Interface substitutions in a nanobody directed at a TfoX/Sxy family protein

The target was a TfoX/Sxy family protein from Actinomycetota, possibly a single domain of it, with the sequence: MAYDEKLADRVREELGARKNIDEIKMFGGLCFTLNGNMACGVRKDGLLVRVAVDEFEQLLKQPGAHTMDMMAGRTPKGFIVVDGASVSTKPTLKKWVARGVAMAAAMPPKAKGKAKVKKKK

The starting binder was a 120-residue nanobody (VHH): QVQLQESGGGLVQAGGSLRLSCAASGSTGFILSTGWYRQAPGKQRELLASIDPTNSISYADSVKDRFTISRDNAKNTVYLQINSLKPEDTAVYYCNSEFLDEEYDFGNYWGQGTQVTVSS

Modelled complex:
């Protein structure tokens, strides 16, 4: 799956030397977890950011913000996608990355690389 | 909880075609991407094709000329059209979907598999 490698490098720079950051390919791109919780990601359509559900509607009003596309089911209100043009400057990218990091940091730690595996039938 | 059900397998003569289906049922969670795998007796499970929410599709080199993955969002179903079948395509075919649960945790669903048998 393709994603914007230049944006991914910029996100890595904003995350810096922070401990317990992992990268996982998923959601049609590259996702960054903190303590096993998804914080943000890079997709073909922009920056994926973990957000508070009660801020979802307000944050959709921000420049370049839109809902996360899904193959099926409801739109998850815990995530916002911000197009690349709207995070083209360091200050704008830093604000969005910091928001996702803050969300993940407030959650209980999980095992690195953990995925829920559902039993076959 | 979400369950995946494969169907469409069976016995077919070499050169034939089948359409495999992976239907998602149940409640909750968000299905993200789906991949088709197969496993022949005594061999490792291999990824054949995948499709993601942006309609980005990939195929294993061994099948890219003969297999086509597609989806029908209204039916919550992902298909694998398998054409020009050969005896070496005989295997159990599985679907796997990446999901995001209600707590926004990543996970996978696997189906039970559907047998494809290609006679010479």
């Amino acid at each position: 799956m393709a994603y914007d490698e230049k944006l991914a490098d910029r996100v890595r720079e904003e995350l810096g030397a922070r401990k317990n950051i992992d990268e996982i390919k998923m959601f049609g791109g590259l996702c960054f977890t903190l303590n096993g919780n998804m914080a943000c990601g890079v997709r073909k359509d922009g920056l994926l950011v973990r957000v508070a559900v009660d801020e979802f509607e307000q944050l959709l009003k921000q420049p370049g913000a839109h809902t996360m596309d899904m193959m099926a089911g409801r739109t998850p209100k815990g995530f916002i996608v911000v197009d690349g043009a709207s995070v083209s400057t360091k200050p704008t990218l830093k604000k969005w990355v910091a928001r996702g990091v803050a969300m993940a940091a407030a959650m209980p730690p999980k095992a690195k690389g953990k995925a829920k595996v559902k039993k076959k039938k | 909880q979400v369950q995946l059900q494969e169907s469409g397998g069976g016995l077919v003569q070499a050169g034939g075609s089948l359409r495999l289906s992976c239907a998602a049922s149940g409640s909750t969670g968000f299905i993200l991407s789906t991949g088709w795998y197969r496993q022949a007796p005594g061999k490792q499970r291999e990824l054949l094709a995948s499709i993601d929410p942006t309609n980005s599709i990939s195929y294993a080199d061994s099948v890219k000329d003969r297999f086509t993955i597609s989806r029908d969002n209204a039916k919550n179903t992902v298909y694998l059209q398998i054409n020009s079948l050969k005896p070496e395509d005989t295997a159990v075919y599985y679907c796997n979907s990446e999901f995001l649960d209600e707590e926004y945790d990543f996970g996978n669903y696997w189906g039970q598999g559907t047998q494809v048998t290609v006679s010479s």

Numbering is sequential along each chain and follows no antibody scheme. The site on the target combined hydrophobic strand and loop residues (Met26, Phe27 and Phe79), a methionine-rich loop from Met68 to Gly78, and a lysine-rich C-terminal tail. All structures and changes in binding were computed, and none was tested by experiment.

(1) The first design carried I31S/F106Y. Ile31 in CDR1 had only grazed target Met70 and Met71, while Phe106 in CDR3 lay against target Met26 and Ala115 and shared a backbone hydrogen bond with Lys116. Predicted affinity was lower than for the starting nanobody. No reliable complex emerged, so the cause remained unclear.

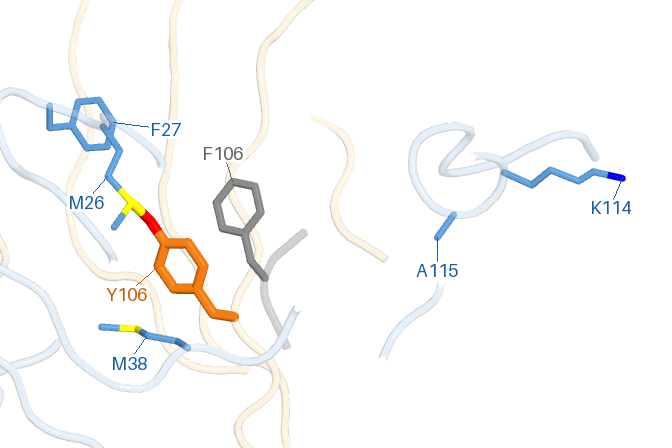
F106Y beside target Met26, Phe27 and Met38, with the old side chain in gray, the new one in orange and target residues in blue. The close-ups each come from a single predicted structure, whose polar contacts are dashed; the discussion ignores those that don't recur across predictions.

(2) In S33N/L100V/Y104R/N108K, the main contacts concerned were in CDR3. Leu100 had rested on target Phe27 and Phe79, and Tyr104 on Pro76, Gly78 and Phe79, with hydrogen bonds to the Lys77 and Gly78 backbone. Ser33 had brushed target Met1, and Asn108 paired with the backbone of Lys116. This design had lower predicted affinity and could not be placed with confidence. A shorter aliphatic side chain and a charged replacement for tyrosine may both have suited the surface around target Phe79 poorly.

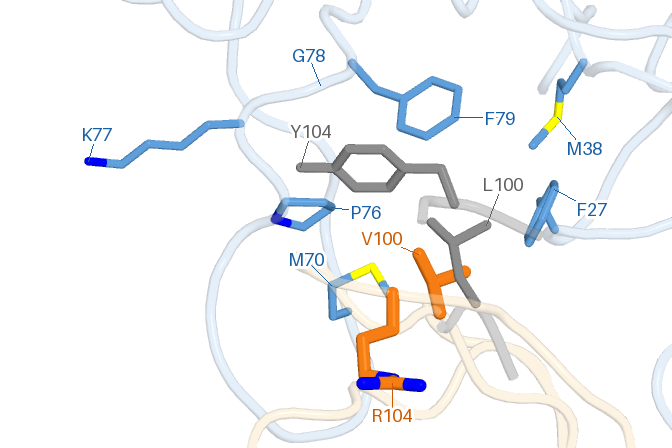
Y104R and L100V, overlaid on the earlier pose, with target Phe27, Pro76 and Phe79.

(3) L32V/T54P altered CDR1 Leu32, which sat among target Phe27, Met68 and Met70, and CDR2 Thr54, which scarcely reached target Arg43. Predicted affinity was far higher, and the design became the current lead. Val32 kept the same partners, Pro54 lay against target Asp69, and the backbone of binder Tyr104 gained a hydrogen bond to target Arg50. Valine may have fitted the hydrophobic cluster more closely, or proline may have stiffened CDR2, but their contributions were not separated.

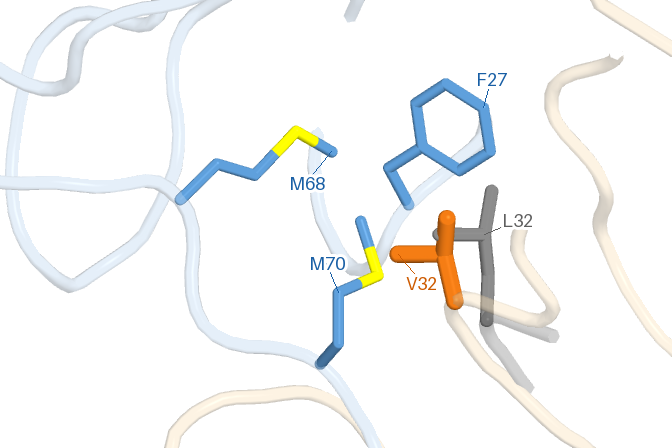
L32V among target Phe27, Met68 and Met70.

(4) L100A/D105S/F106Y/Y109Q lay entirely within CDR3. Leu100 had contacted target Phe27, Met68 and Phe79, and Phe106 target Met26, Phe27, Thr33 and Met38; Asp105 formed a salt bridge with target Lys110, and Tyr109 leaned on Lys118. The result was a far lower predicted affinity. In a shifted pose, Ala100 retained only Phe79, Tyr106 met target Met26, Cys31 and Met38, and Ser105 and Gln109 hardly engaged. Lost hydrophobic packing and lost charge pairing probably both contributed.

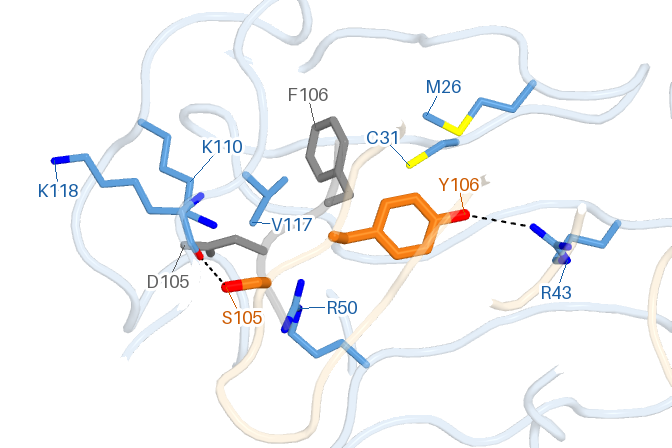
F106Y and D105S with target Met26, Cys31, Arg50 and Lys110.

(5) F99W/D105W placed tryptophans at binder Phe99, in marginal contact with target Phe27, and Asp105, the partner of target Lys110. Predicted affinity was far lower than that of the current lead, and no dependable pose was obtained. Tryptophan cannot form the salt bridge, and the added bulk may have been difficult to accommodate.

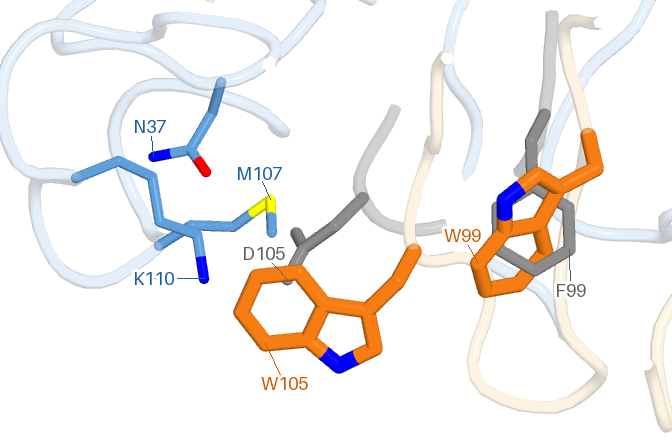
D105W and F99W, overlaid on the earlier pose, with target Asn37, Met107 and Lys110.

(6) P53N/E98Y replaced CDR2 Pro53, which touched target Asp69, and CDR3 Glu98, which lay along target Met26 and Phe27 and hydrogen-bonded to the Phe27 backbone. The pair gave lower predicted affinity. Asn53 contacted target Asp69, Met70 and, through its backbone, Arg43, while Tyr98 kept the packing without the hydrogen bond. The pose moved, and target Phe27 exchanged binder Val32 and Leu100 for Ser33, Tyr37 and Leu47. Glutamate may therefore have helped to position that target loop.

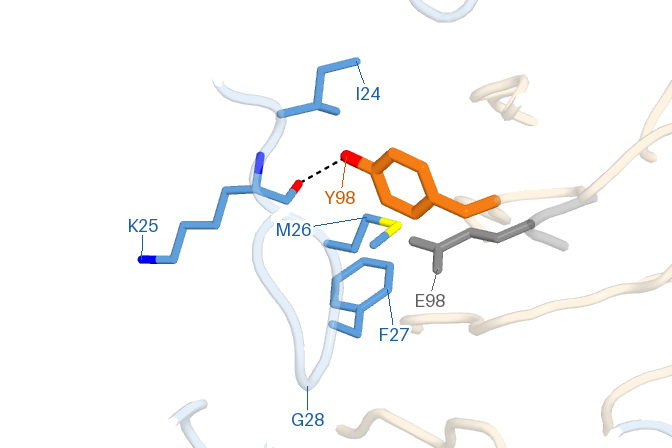
E98Y beside target Met26, Phe27 and Gly28.

(7) Both CDR2 prolines, each resting on target Asp69, were exchanged in P53V/P54Y. Predicted affinity was lower. Val53 additionally reached target Met70 and Met71, and Tyr54 hydrogen-bonded to Arg43 and Asp45, but binder Asp52 and Glu103 lost their respective contacts with target Gly28 and Arg50. The loop shape imposed by proline may have mattered more than the added interactions.

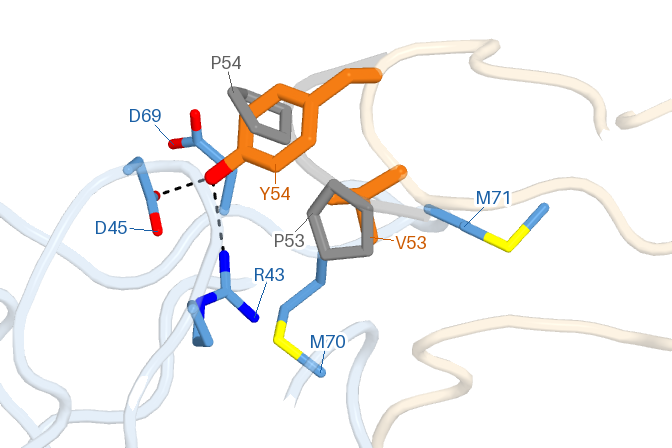
P53V and P54Y with target Arg43, Asp45, Asp69, Met70 and Met71.

(8) E98I/D105W removed two CDR3 carboxylates, those of Glu98, bonded to the target Phe27 backbone, and Asp105, paired with target Lys110. A far lower predicted affinity followed, with no trustworthy binding mode. Neither new side chain could reproduce those polar interactions, which offered a plausible explanation.

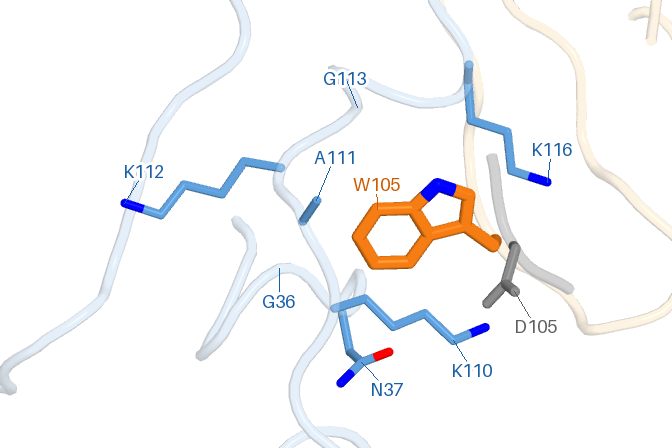
D105W near target Asn37, Lys110 and Lys116.

(9) F30S/S33G/G107I/Y109F spanned CDR1 and CDR3. Phe30 had covered target Met70, Arg74 and Pro76, and Tyr109 target Lys118, whereas Ser33 and Gly107 only skirted the target's Met26 to Gly28 segment. Predicted affinity was essentially unchanged, and the current lead was retained. Ser30 hydrogen-bonded to target Arg74, and in a shifted pose binder Ile31 and Val32 paired with the backbone of target Ala72 and Met71. These gains may have offset reduced packing on target Phe27 and Met68 and the absence of steady contacts at Ile107 and Phe109.

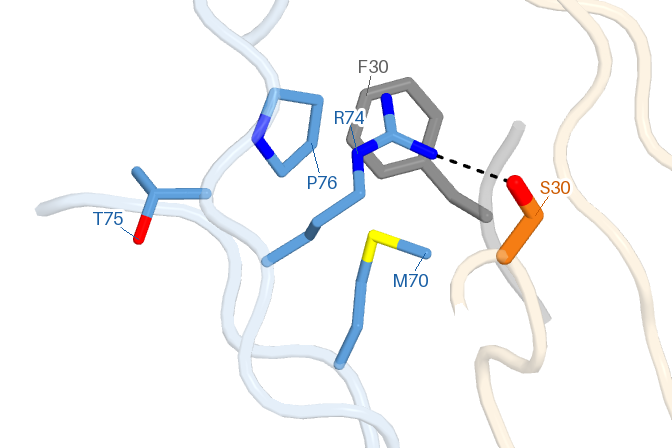
F30S beside target Met70, Arg74, Thr75 and Pro76.

(10) E98F/F106Y changed two binder residues bordering target Met26 and Phe27, with Glu98 also bonding to the Phe27 backbone. Relative to the current lead, predicted affinity was lower. Phe98 preserved the packing but not the bond, and Tyr106 left both residues, contacting target Ile24, Met38 and the Gly113 backbone. As in design 6, target Phe27 came to lie against binder Tyr37 and Leu47, suggesting that an aromatic residue at 98 disturbed its seating.

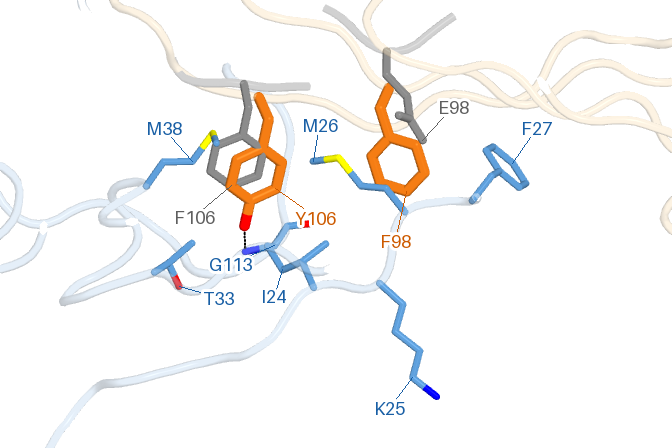
F106Y and E98F with target Ile24, Met26, Phe27, Met38 and Gly113.

(11) D52S/Y104D/F106T/G107K involved Tyr104, set against target Pro76, Gly78 and Phe79, and Phe106, on the patch around target Met26 and Met38. Asp52 had contacted target Gly28, and Gly107 had grazed Met26. Predicted affinity was far lower, and the complex could not be modelled reliably. Replacing both aromatic rings with small polar groups probably removed much of the hydrophobic burial, although the other substitutions may have contributed.

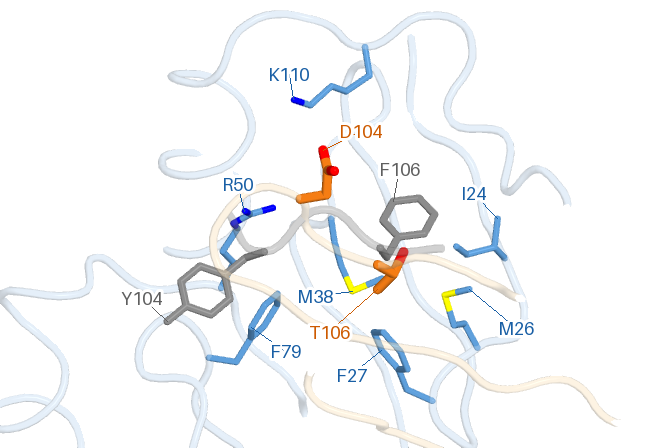
Y104D and F106T, overlaid on the earlier pose, with target Met26, Phe27, Met38, Arg50 and Phe79.

(12) The single substitution T34M lengthened a CDR1 residue that had made only glancing contact with target Met71. Predicted affinity was higher, and this design became the current lead. Met34 packed against Met71, as did binder Ile51 and Pro53, and framework Arg71 hydrogen-bonded to its backbone. The flexible, nonpolar side chain appeared to complete a pocket for the target methionine, outweighing a lost hydrogen bond between binder Gly29 and target Arg74.

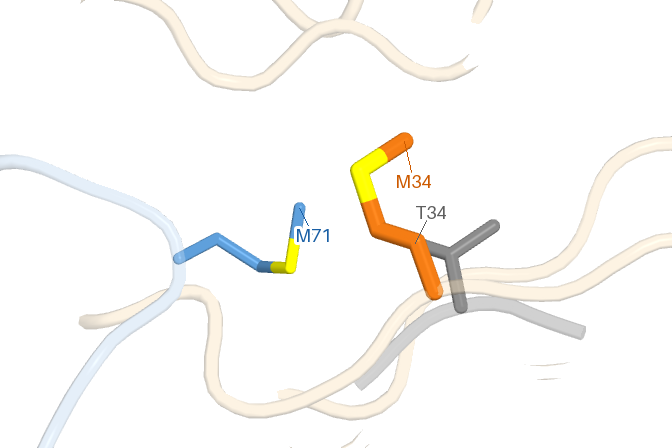
T34M beside target Met71.

(13) F106Y/G107P altered adjacent CDR3 residues. Phe106 had contacted target Met26, Phe27, Thr33, Met38, Lys114 and Ala115 and paired with the Lys116 backbone, while Gly107 made only slight contact nearby. The design showed far lower predicted affinity. Tyr106 hydrogen-bonded to the target Gly36 backbone but lost the tail contacts, and the salt bridge from binder Asp101 to Lys116 disappeared, along with framework hydrogen bonds to target Met71 and Ala72. The hydroxyl, the constrained proline backbone or both may have reshaped the loop.

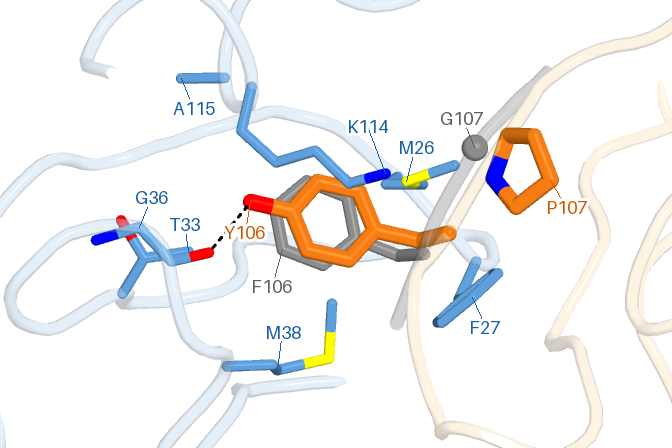
F106Y and G107P with target Met26, Phe27, Gly36, Met38 and Ala115.

(14) In D52P/E98D/L100R/Y109I, Asp52 and Glu98 had bonded to the backbone of target Gly28 and Phe27, respectively. Leu100 had sat among target Phe27, Met68 and Phe79, and Tyr109 against Lys118. Predicted affinity was far lower, with no well-defined pose. A charge within the hydrophobic cluster was a likely liability, as was removing or shortening the hydrogen-bonding side chains.

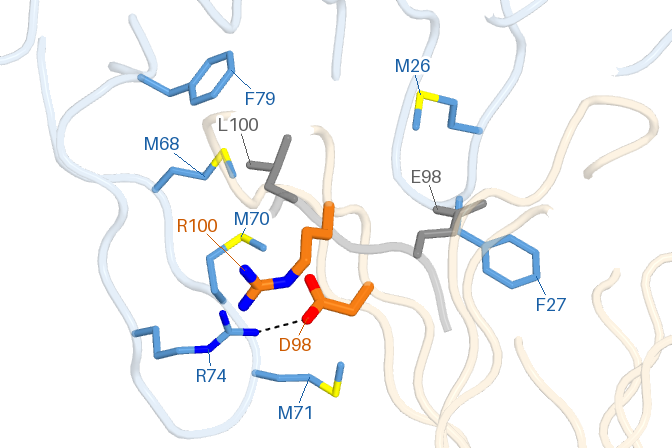
E98D and L100R with target Met26, Phe27, Met68 and Phe79.

(15) F106V changed only the binder ring that extended from target Met26 and Met38 to the tail. It resulted in lower predicted affinity. Val106 reached just Met26 and Phe27 on the target, and framework Asn76 lost its hydrogen bond to target Ala72. Hydrophobicity alone thus seemed insufficient, and the position probably required the reach of phenylalanine.

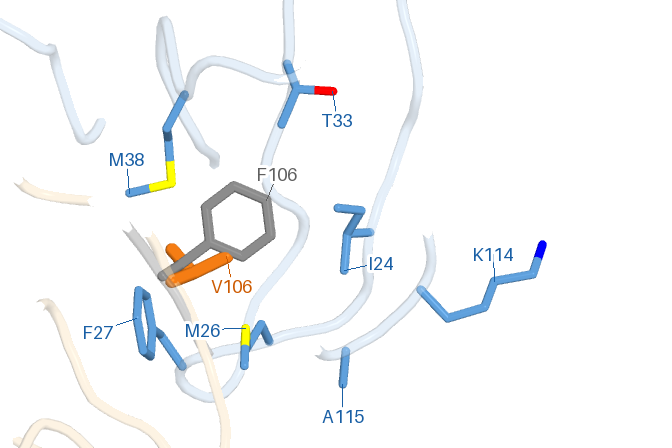
F106V with target Met26, Phe27, Thr33 and Met38.

(16) S33T added a methyl group to CDR1 Ser33, which had lightly touched target Phe27, Gly28 and Met71. Predicted affinity was lower than for the current lead. The new threonine packed against Phe27, but binder Asp52 lost its hydrogen bond to the Gly28 backbone, and Tyr104 its contact with target Val53. The branched side chain may have interfered with the nearby aspartate.

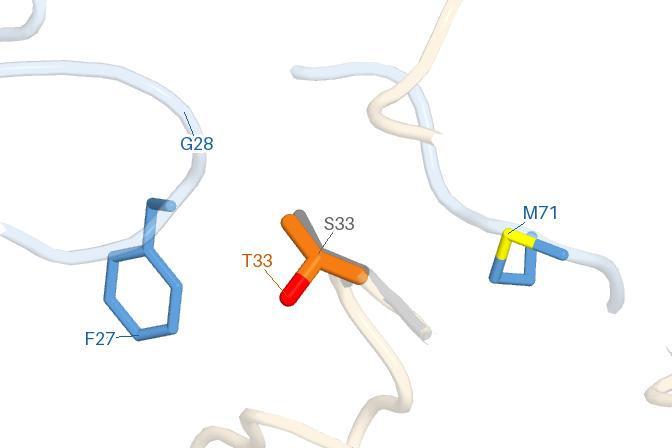
S33T beside target Phe27, Gly28 and Met71.

(17) S33T/D52T/E102D/G107Y combined the same substitution with changes at Asp52, bonded to target Gly28, Glu102, paired with target Arg74, and Gly107, at the edge of target Met26 and the tail. Predicted affinity was higher, making this the current lead. Thr52 packed against target Phe27 and Gly28, Asp102 kept the salt bridge, and binder Thr33 and Tyr107 made little contact. Threonine at 52 may have suited both Phe27 and the threonine at 33, offsetting losses such as the salt bridge from binder Asp101 to target Lys116, but no single substitution could be credited.

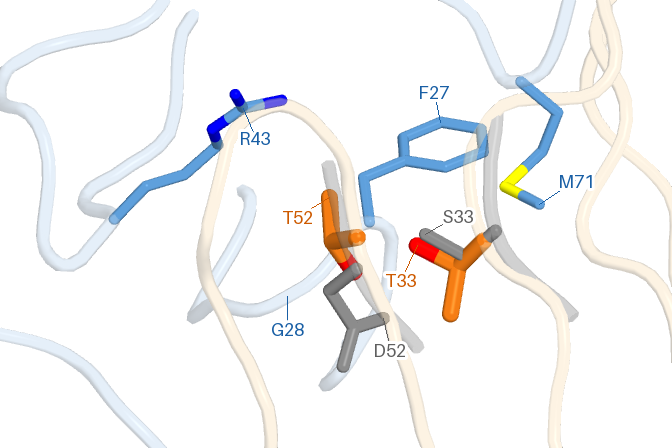
D52T and S33T with target Phe27, Gly28, Arg43 and Met71.

Design 17 was the best overall, with a confidently modelled interface and far higher predicted affinity than the starting nanobody. It carried L32V/S33T/T34M/D52T/T54P/E102D/G107Y: QVQLQESGGGLVQAGGSLRLSCAASGSTGFIVTMGWYRQAPGKQRELLASITPPNSISYADSVKDRFTISRDNAKNTVYLQINSLKPEDTAVYYCNSEFLDDEYDFYNYWGQGTQVTVSS

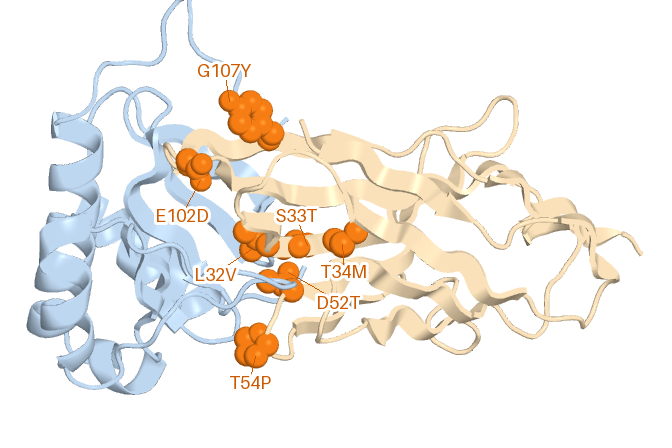
The final complex, with the target in pale blue, the binder in pale orange and side chains that differ from the start as orange spheres.

Taken together, the predictions favored hydrophobic coverage of target Phe27, Phe79 and the surrounding methionines. On the binder, this meant aliphatic Val32 and Leu100, methionine at 34 to enclose target Met71, tyrosine at 104 for both packing and backbone hydrogen bonds, and phenylalanine at 106 to span target Met26 and Met38. Of these, only positions 34 and 106 were supported by single substitutions. The favored design also had Thr52 and paired prolines in CDR2, Glu98 bonded to the target Phe27 backbone, and acidic residues at 102 and 105 facing target Arg74 and Lys110.

The predictions disfavored designs that shrank or charged binder positions 100 and 104, or replaced Glu98, Asp105 or the CDR2 prolines. Every design lacking Phe106 had lower predicted affinity, including those with tyrosine, although tyrosine was never tried alone. New contacts were generally not favored when they displaced established hydrogen bonds to the target backbone at Phe27 and Gly28, with the combination in design 17 as the exception.